# Reshaping a nanobody against a heavy-metal-associated domain

The target was a heavy-metal-associated domain-containing protein from Micromonosporaceae.

Target sequence: MHEAVTYHLIVSGLSGVLDAVSVNDTLQGLPGVHHAHTSARTGRCVVDADPTTCDPQQLATALTIAGYPTEVEHP

Starting nanobody, numbered sequentially: QVQLQESGGGLVQAGGSLRLSCAASGSSFSLYEMDWDRQAPGKQRELVATIASSGNAYYADSVKGRFTISRDNAKNTVYLQMNSLKPEDTAVYYCNATRLSPRAPEEEYWGQGTQVTVSS

A model of the two together, with the target as the first chain:
């Protein structure tokens, strides 16, 4: 039984709150993403997602392509 | 509710080392990401290092290879080992505890800061 999970990402290139909003908007347009919250200060990003349709590396890749170099944070 | 108290700051010669500590009071320390930020006179506060509840650490480019963040969950303490200090590292260093949630408001707590002064 698949339930929503929280993925953790580290995002670079944030200059302020508007960049954090842009990151959240990018993530919310991707399949399987339910909610996202990004800290402009630390670059930490938490994503509530459906693990059967959403892979955390795909999220990191999408943000990197959007101009925000991003890594998946290991557990 | 988390309360944070930094210690270990002081005056040190360039090339020297200091170890900062940040003691947390309250339960559930292991659930928080812990950070060190710094603010030099006339500059904006900047992230220095962050360590996840899992122990994964990330650093600002300006300190990579010189600074190490670590945590001891049994002691509710986070540390910043600062080696090869430069005058540019002079700042007030702040400890932060953060808990992010995609569905709930962020929890964030700050210490009062400890001064680090690096003389040439």
């Amino acid at each position: 039984m698949h339930e929503a999970v929280t993925y953790h990402l580290i995002v670079s290139g944030l200059s302020g709150v508007l960049d954090a909003v842009s990151v959240n908007d990018t993530l919310q347009g991707l399949p399987g993403v339910h909610h996202a919250h990004t800290s402009a200060r630390t670059g930490r990003c938490v994503v509530d997602a459906d693990p059967t349709t959403c892979d955390p590396q795909q999220l990191a890749t999408a943000l990197t392509i959007a101009g925000y170099p991003t890594e998946v944070e290991h557990p | 509710q988390v309360q944070l108290q930094e210690s270990g700051g002081g005056l040190v010669q360039a090339g020297g080392s200091l170890r900062l500590s940040c003691a947390a009071s309250g339960s559930s320390f292991s659930l928080y990401e812990m950070d060190w930020d710094r603010q030099a006179p006339g500059k904006q506060r900047e992230l220095v290092a962050t360590i996840a509840s899992s122990g994964n650490a990330y650093y600002a480019d300006s300190v990579k290879g010189r600074f190490t963040i670590s945590r001891d969950n049994a002691k509710n303490t986070v540390y910043l080992q600062m080696n090869s200090l430069k005058p540019e590292d002079t700042a007030v260093y702040y400890c932060n505890a953060t808990r992010l949630s995609p569905r709930a408001p962020e929890e964030e707590y700050w210490g009062q800061g400890t001064q680090v002064t690096v003389s040439s």

All structures and changes in binding were computed, and none was checked by experiment.

## Along the target's strands and arginines

The first design combined the CDR3 substitutions N96I and A104Y. Asn96 had hydrogen-bonded to target Arg41, while Ala104 made no lasting contact. The pair was predicted to strengthen binding, and this design became the parent. Ile96 packed against the arginine, plausibly suiting its hydrocarbon stem. Tyr104 found no steady partner, although its contribution could not be excluded.

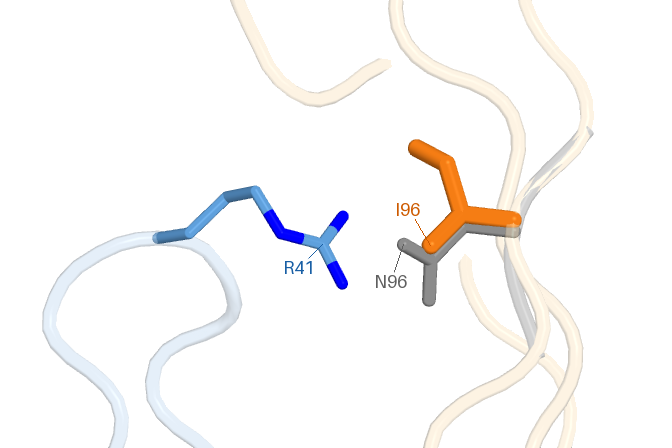
N96I beside target Arg41, with the old side chain gray, the new one orange and the target blue. Here and below, any dashes link polar atoms that lie close in one sampled model; the text goes by what most predictions agree on, which may be fewer bonds.

Next came S54T in CDR2 and P102R in CDR3. Ser54 had grazed target His74 and Pro75, whereas Pro102 rested on target His35, Val46 and Asp48. The design was a far poorer predicted binder, with no reliable docking arrangement. A long, flexible arginine probably could not replace the compact proline that shaped the loop.

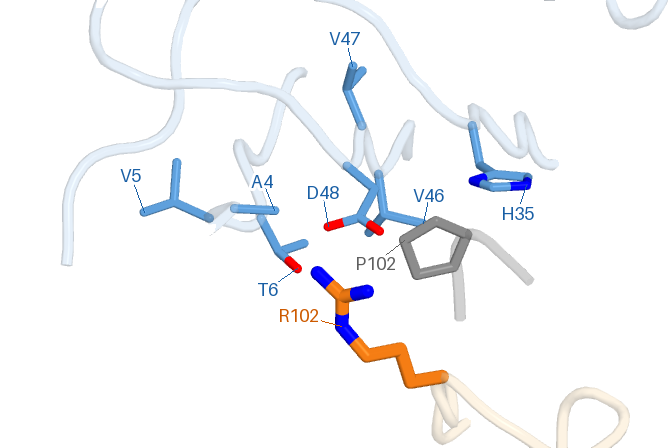
P102R overlaid on the parent's pose, near target Thr6, His35, Val46 and Asp48.

T50A and S101D altered CDR2's Thr50, which had hydrogen-bonded to target Arg44, and Ser101, which skimmed target His37 and Val46. Together they were predicted to weaken binding greatly. Ala50 lost the bond and most of the packing, while Asp101 added a charge without gaining a partner. Either could have been costly.

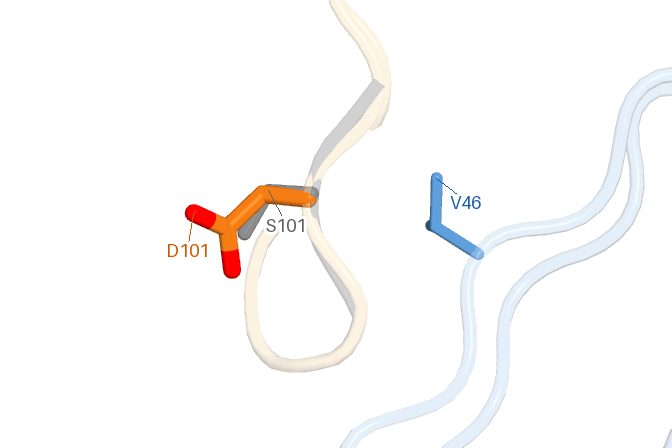
S101D next to target Val46.

Within CDR2, I51T was paired with N56F. Ile51 had scarcely reached target Arg44, while Asn56 lay against target Glu73 and hydrogen-bonded to the backbone of target His74. A much poorer predicted binder resulted. Thr51 remained peripheral, and Phe56 kept the packing, but its ring could not supply the hydrogen bond, a likely part of the loss.

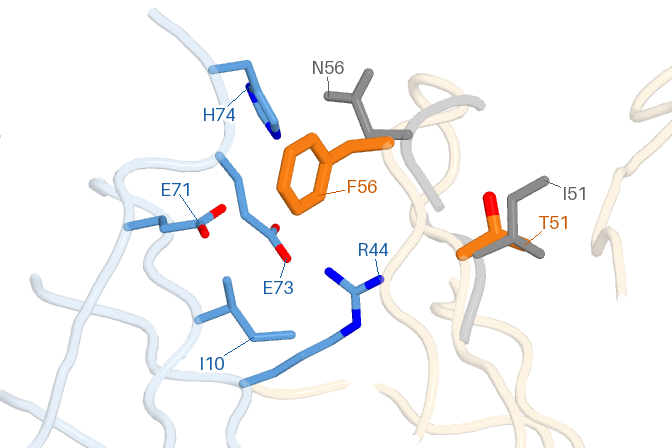
N56F and I51T with target Arg44, Glu73 and His74.

I96L and L100I exchanged isomers in CDR3. Ile96 had leaned on target Arg41, and Leu100 on target His37, Ser39, Arg44 and Val46. The exchange was predicted to weaken binding. Leu96 hardly reached its arginine and Ile100 lost target Ser39, suggesting that branching mattered even at constant size.

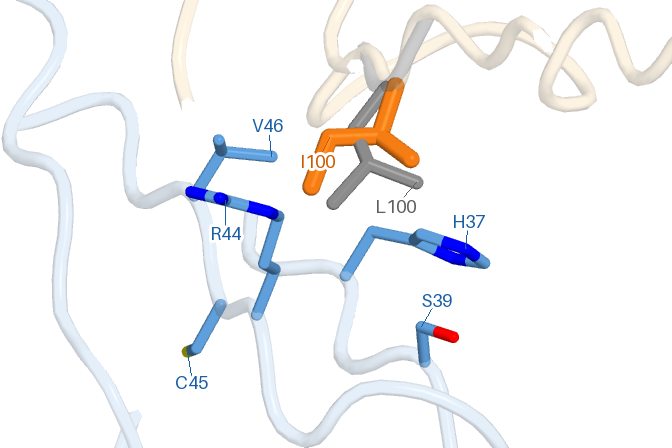
L100I among target His37, Ser39, Arg44 and Val46.

T50Y and S54Q enlarged Thr50, bonded to target Arg44, and Ser54, at the fringe of target His74 and Pro75. This design was a poorer predicted binder. Tyr50 met the arginine without a hydrogen bond, and Gln54 reached target Pro75. Binder Leu100 lost target His37, so the added bulk may have disturbed the fit elsewhere.

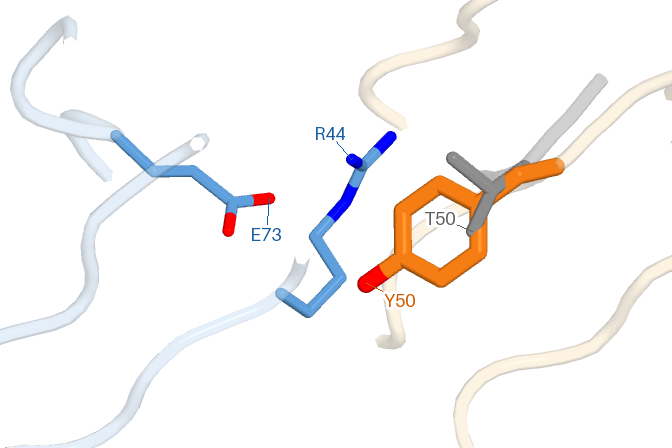
T50Y near target Arg44 and Glu73.

N56I replaced the asparagine bonded to the backbone of target His74, and E108D shortened a CDR3 glutamate paired with target Arg41. The substitutions were predicted to weaken binding. Asp108 kept the salt bridge, while Ile56 packed against target His74 and Pro75 without the hydrogen bond. As with phenylalanine, nonpolar contact seemed an inadequate replacement.

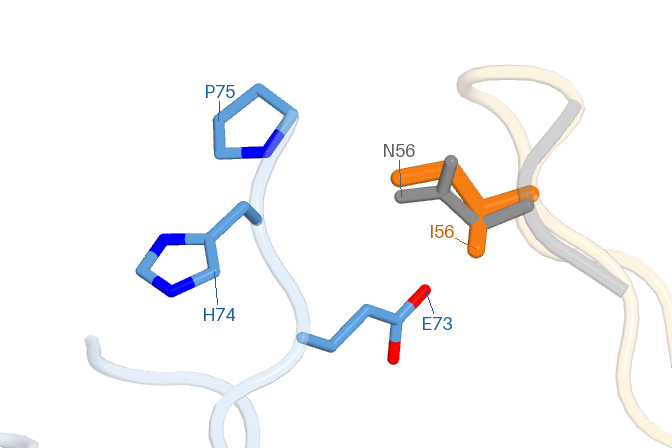
N56I alongside target Glu73, His74 and Pro75.

## CDR3 and the target's histidines

A52Y and R103H changed CDR2's Ala52, just within reach of target Arg44 and Glu73, and CDR3's Arg103, which lay on target His35. The result was a far poorer predicted binder. Yet Tyr52 packed against target Ile10, Arg44 and Glu73, and His103 hydrogen-bonded to target Asp48. Binder Thr50 lost its hydrogen bond, but the contacts did not readily explain so large a decline.

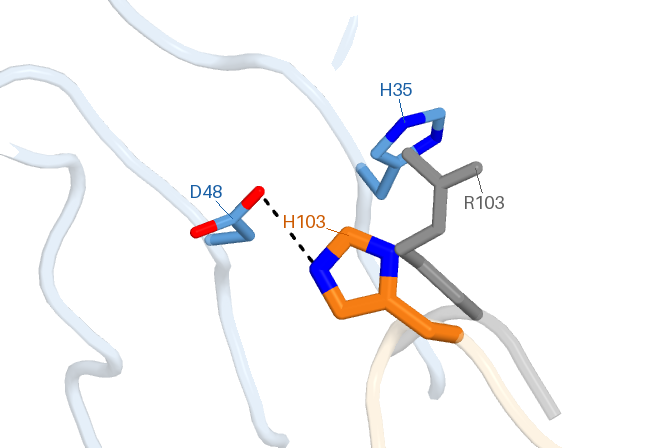
R103H with target His35 and Asp48.

Another design joined S101V to R103Y. Ser101 had only brushed target His37 and Val46, and Arg103 had rested against target His35. This was a better predicted binder and became the parent, retaining N96I and A104Y. Tyr103 packed against target His35 and Asp48, making a backbone hydrogen bond to the histidine and a hydrogen bond to the aspartate. Binder Val101 and Tyr104 formed backbone hydrogen bonds to target His37, while binder Glu106 gave up its bond there. Valine and tyrosine both favor extended backbones, so together they may have aligned CDR3 with the target's strand.

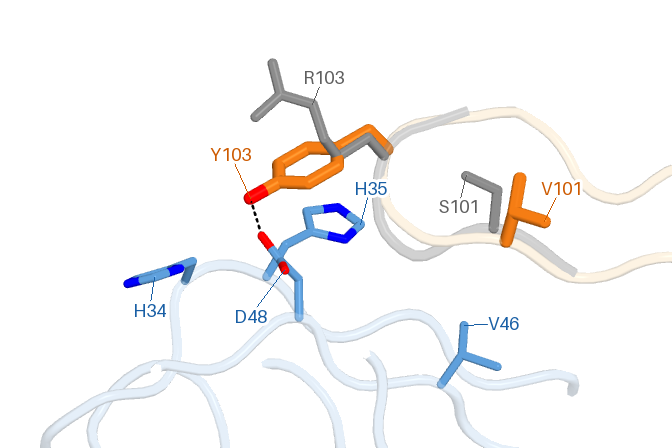
R103Y and S101V near target His34, His35, Val46 and Asp48.

E33Y and Y103M followed. In CDR1, Glu33 had touched target Arg44, while Tyr103 engaged target His35 and Asp48. The pair was predicted to weaken binding. Tyr33 added a hydrogen bond to target His8, but Met103 kept only the histidine packing and binder Val101 lost its backbone bond. The loop's alignment had probably loosened.

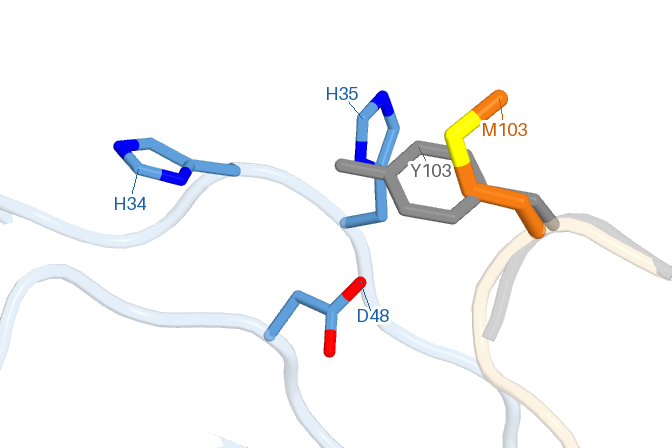
Y103M beside target His34, His35 and Asp48.

I96E and P102K introduced charges where Ile96 had met target Arg41 and Pro102 had covered target Thr6, Val46 and Asp48. They were predicted to weaken binding sharply, and no dependable complex emerged. Opposite charges lay nearby, but apparently could not compensate for altered packing or loop shape.

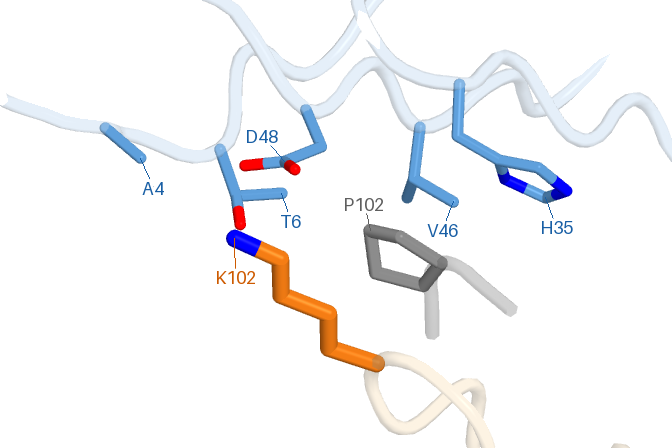
P102K superimposed on the parent's pose, near target Thr6, Val46 and Asp48.

## Around target Arg41, Arg44 and Ile10

T50W and E108W placed tryptophans where Thr50 had hydrogen-bonded to target Arg44 and Glu108 had formed a salt bridge with target Arg41. Predicted binding was essentially unchanged, and the parent was kept. Each ring packed against its arginine, and Trp50 also reached target Ile10. Binder Asp37 lost its bridge to target Arg41, while binder Glu33 and Asp35 gained bridges to target Arg44. Gains and losses apparently balanced.

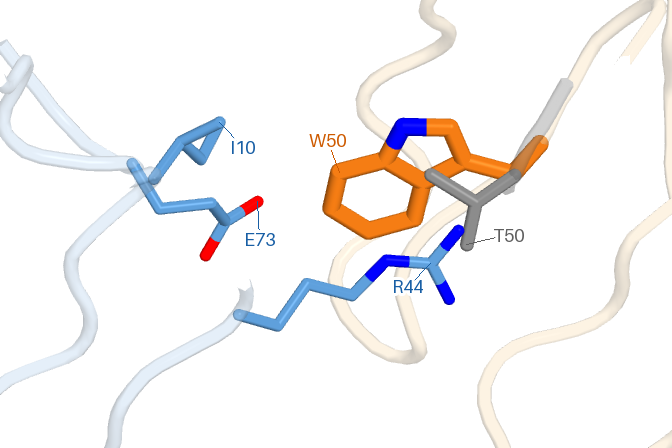
T50W among target Ile10, Arg44 and Glu73.

D35L changed CDR1's Asp35, salt-bridged to target Arg41, and Y103N changed the tyrosine lying on target His35 and Asp48. The design was a much poorer predicted binder and could not be placed with confidence. Removing both a complementary charge and an aromatic ring probably undermined separate parts of the interface.

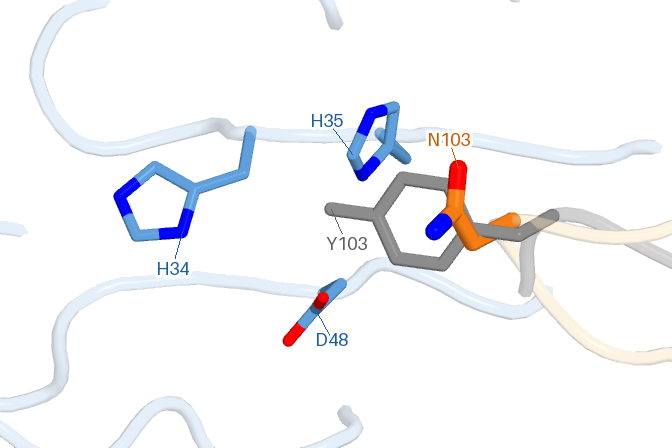
Y103N with target His34, His35 and Asp48.

Y58N accompanied V101F. Tyr58 in CDR2 had spanned target Ile10 and Glu73, and the Val101 backbone had bonded to target His37. These substitutions were predicted to weaken binding. Phe101 preserved that bond, but Asn58 touched only the isoleucine, and binder Leu100 and Pro102 lost some packing. Reduced coverage in either loop could have been responsible.

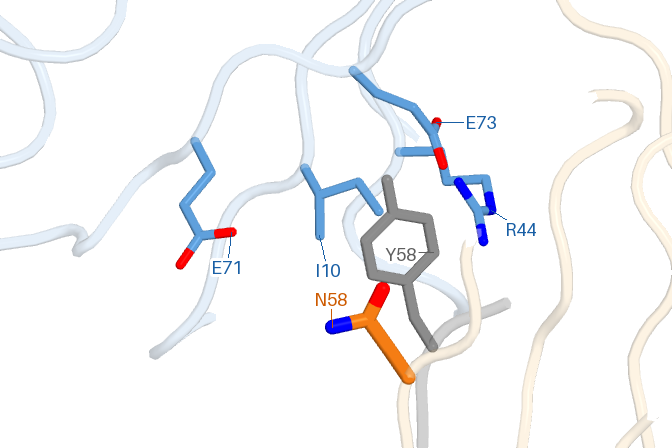
Y58N near target Ile10, Glu71 and Glu73.

L100W and P102K altered the CDR3 leucine seated on target His37, Arg44, Cys45 and Val46, and the proline on target Thr6, Val46 and Asp48. This was a far poorer predicted binder, lacking a credible pose. The larger side chains may not have fitted against the strands.

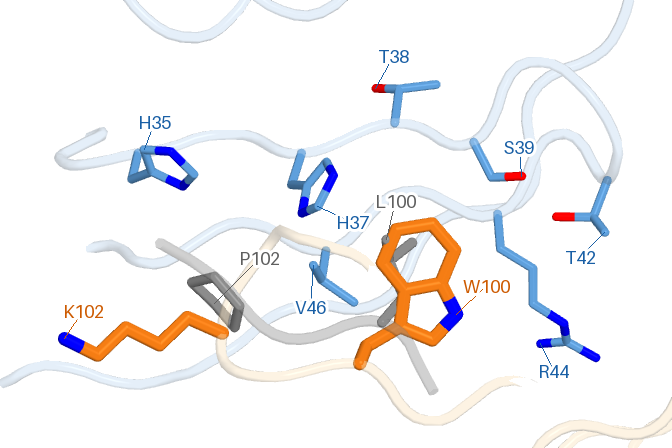
L100W and P102K laid onto the parent's pose, near target His35, His37, Arg44 and Val46.

D35S and Y58F modified Asp35, the charged partner of target Arg41, and Tyr58, which covered target Ile10 and Glu73. They were predicted to weaken binding. Ser35 offered a hydrogen bond in place of the salt bridge, and Phe58 lost the glutamate contact. The charge, the tyrosine hydroxyl or both had probably been useful.

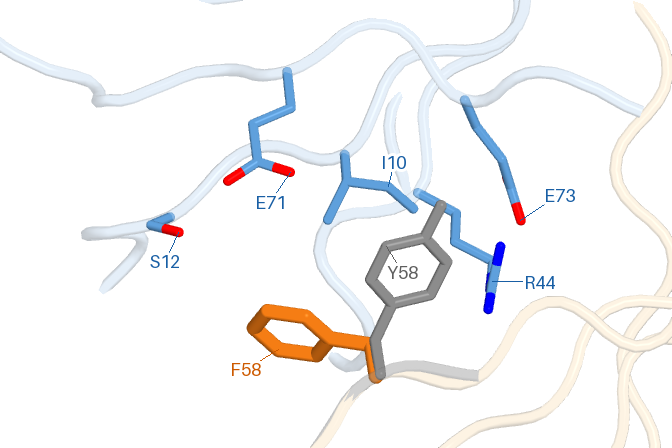
Y58F beside target Ile10, Arg44 and Glu73.

## CDR3 across the target's sheet

L100Q was combined with E108Y. Leu100 had nestled among target His37, Arg44, Cys45 and Val46, while Glu108 paired with target Arg41. The combination was predicted to weaken binding severely and gave no trustworthy pose. Because the tryptophan design had tolerated losing Glu108, suspicion fell more on placing a polar amide in leucine's site.

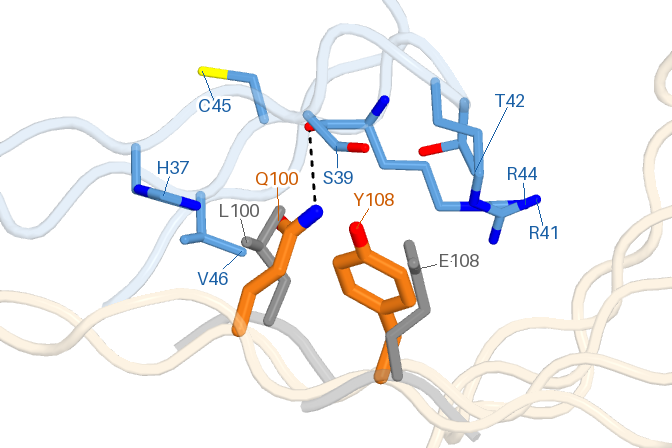
L100Q and E108Y with target His37, Arg41, Arg44 and Val46.

L100Q was also paired with Y103L, changing the same leucine and the tyrosine bonded to target His35 and Asp48. The design was a much poorer predicted binder whose placement was uncertain. Glutamine is less hydrophobic than leucine, and leucine lacks tyrosine's ring and hydroxyl, so both substitutions may have contributed.

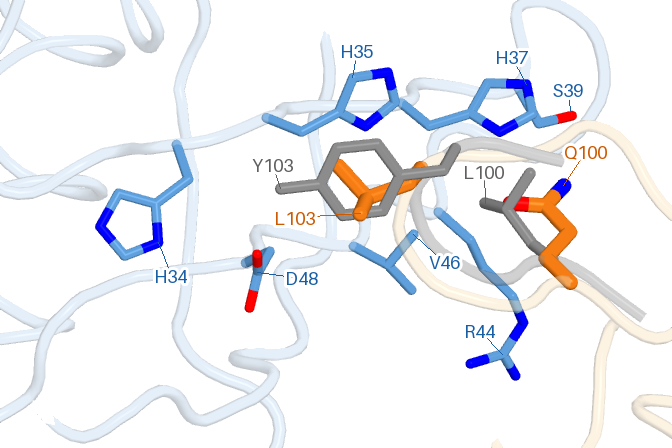
L100Q and Y103L overlaid on the parent's pose, near target His35, His37, Val46 and Asp48.

Y103A and E106Y replaced Tyr103, on target His35 and Asp48, and Glu106, which skirted target His37, Ser39 and Arg41. They were predicted to weaken binding greatly. Tyr106 packed against the serine and hydrogen-bonded to the arginine, but Ala103 held no stable contact. That loss probably outweighed the gains.

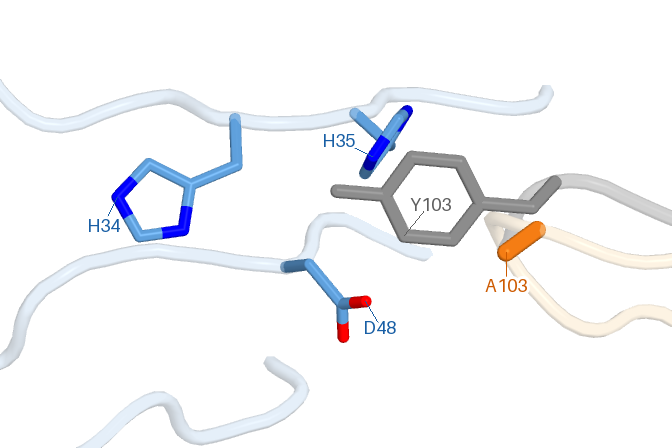
Y103A near target His34, His35 and Asp48.

## The whole interface

The best design carried N96I, S101V, R103Y and A104Y. It was a far better predicted binder than the starting nanobody, with a confidently modelled interface.

Final sequence: QVQLQESGGGLVQAGGSLRLSCAASGSSFSLYEMDWDRQAPGKQRELVATIASSGNAYYADSVKGRFTISRDNAKNTVYLQMNSLKPEDTAVYYCIATRLVPYYPEEEYWGQGTQVTVSS

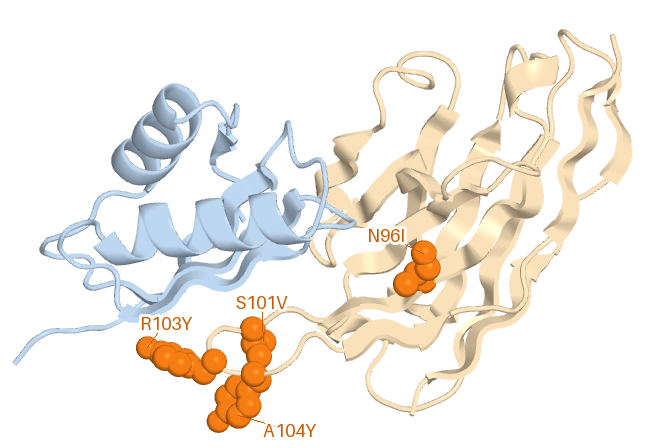
The final complex, with the target pale blue, the binder pale orange and the substituted side chains as orange spheres.

The predictions favored a CDR3 fitted closely to the target's strands: hydrophobic Leu100 and compact Pro102 over target Val46, Tyr103 against target His35 and Asp48, and backbone hydrogen bonds from Val101 and Tyr104 to target His37. Around target Arg41, they favored the binder's acidic Asp35, Asp37 and Glu108, with packing from Ile96 and Trp110. In CDR2, Thr50 suited target Arg44, polar Asn56 reached the backbone of target His74, and Tyr58 covered target Ile10 and Glu73. Tryptophans at binder positions 50 and 108 were tolerated together, without benefit.

Because substitutions came in pairs, these individual preferences remained inferences. The predictions argued against long, charged residues at binder position 102, changes in shape or polarity at 100, nonpolar residues at 56, and loss of the Asp35 charge or of Tyr58 or Tyr103. Extra contacts alone did not reliably make a better predicted binder.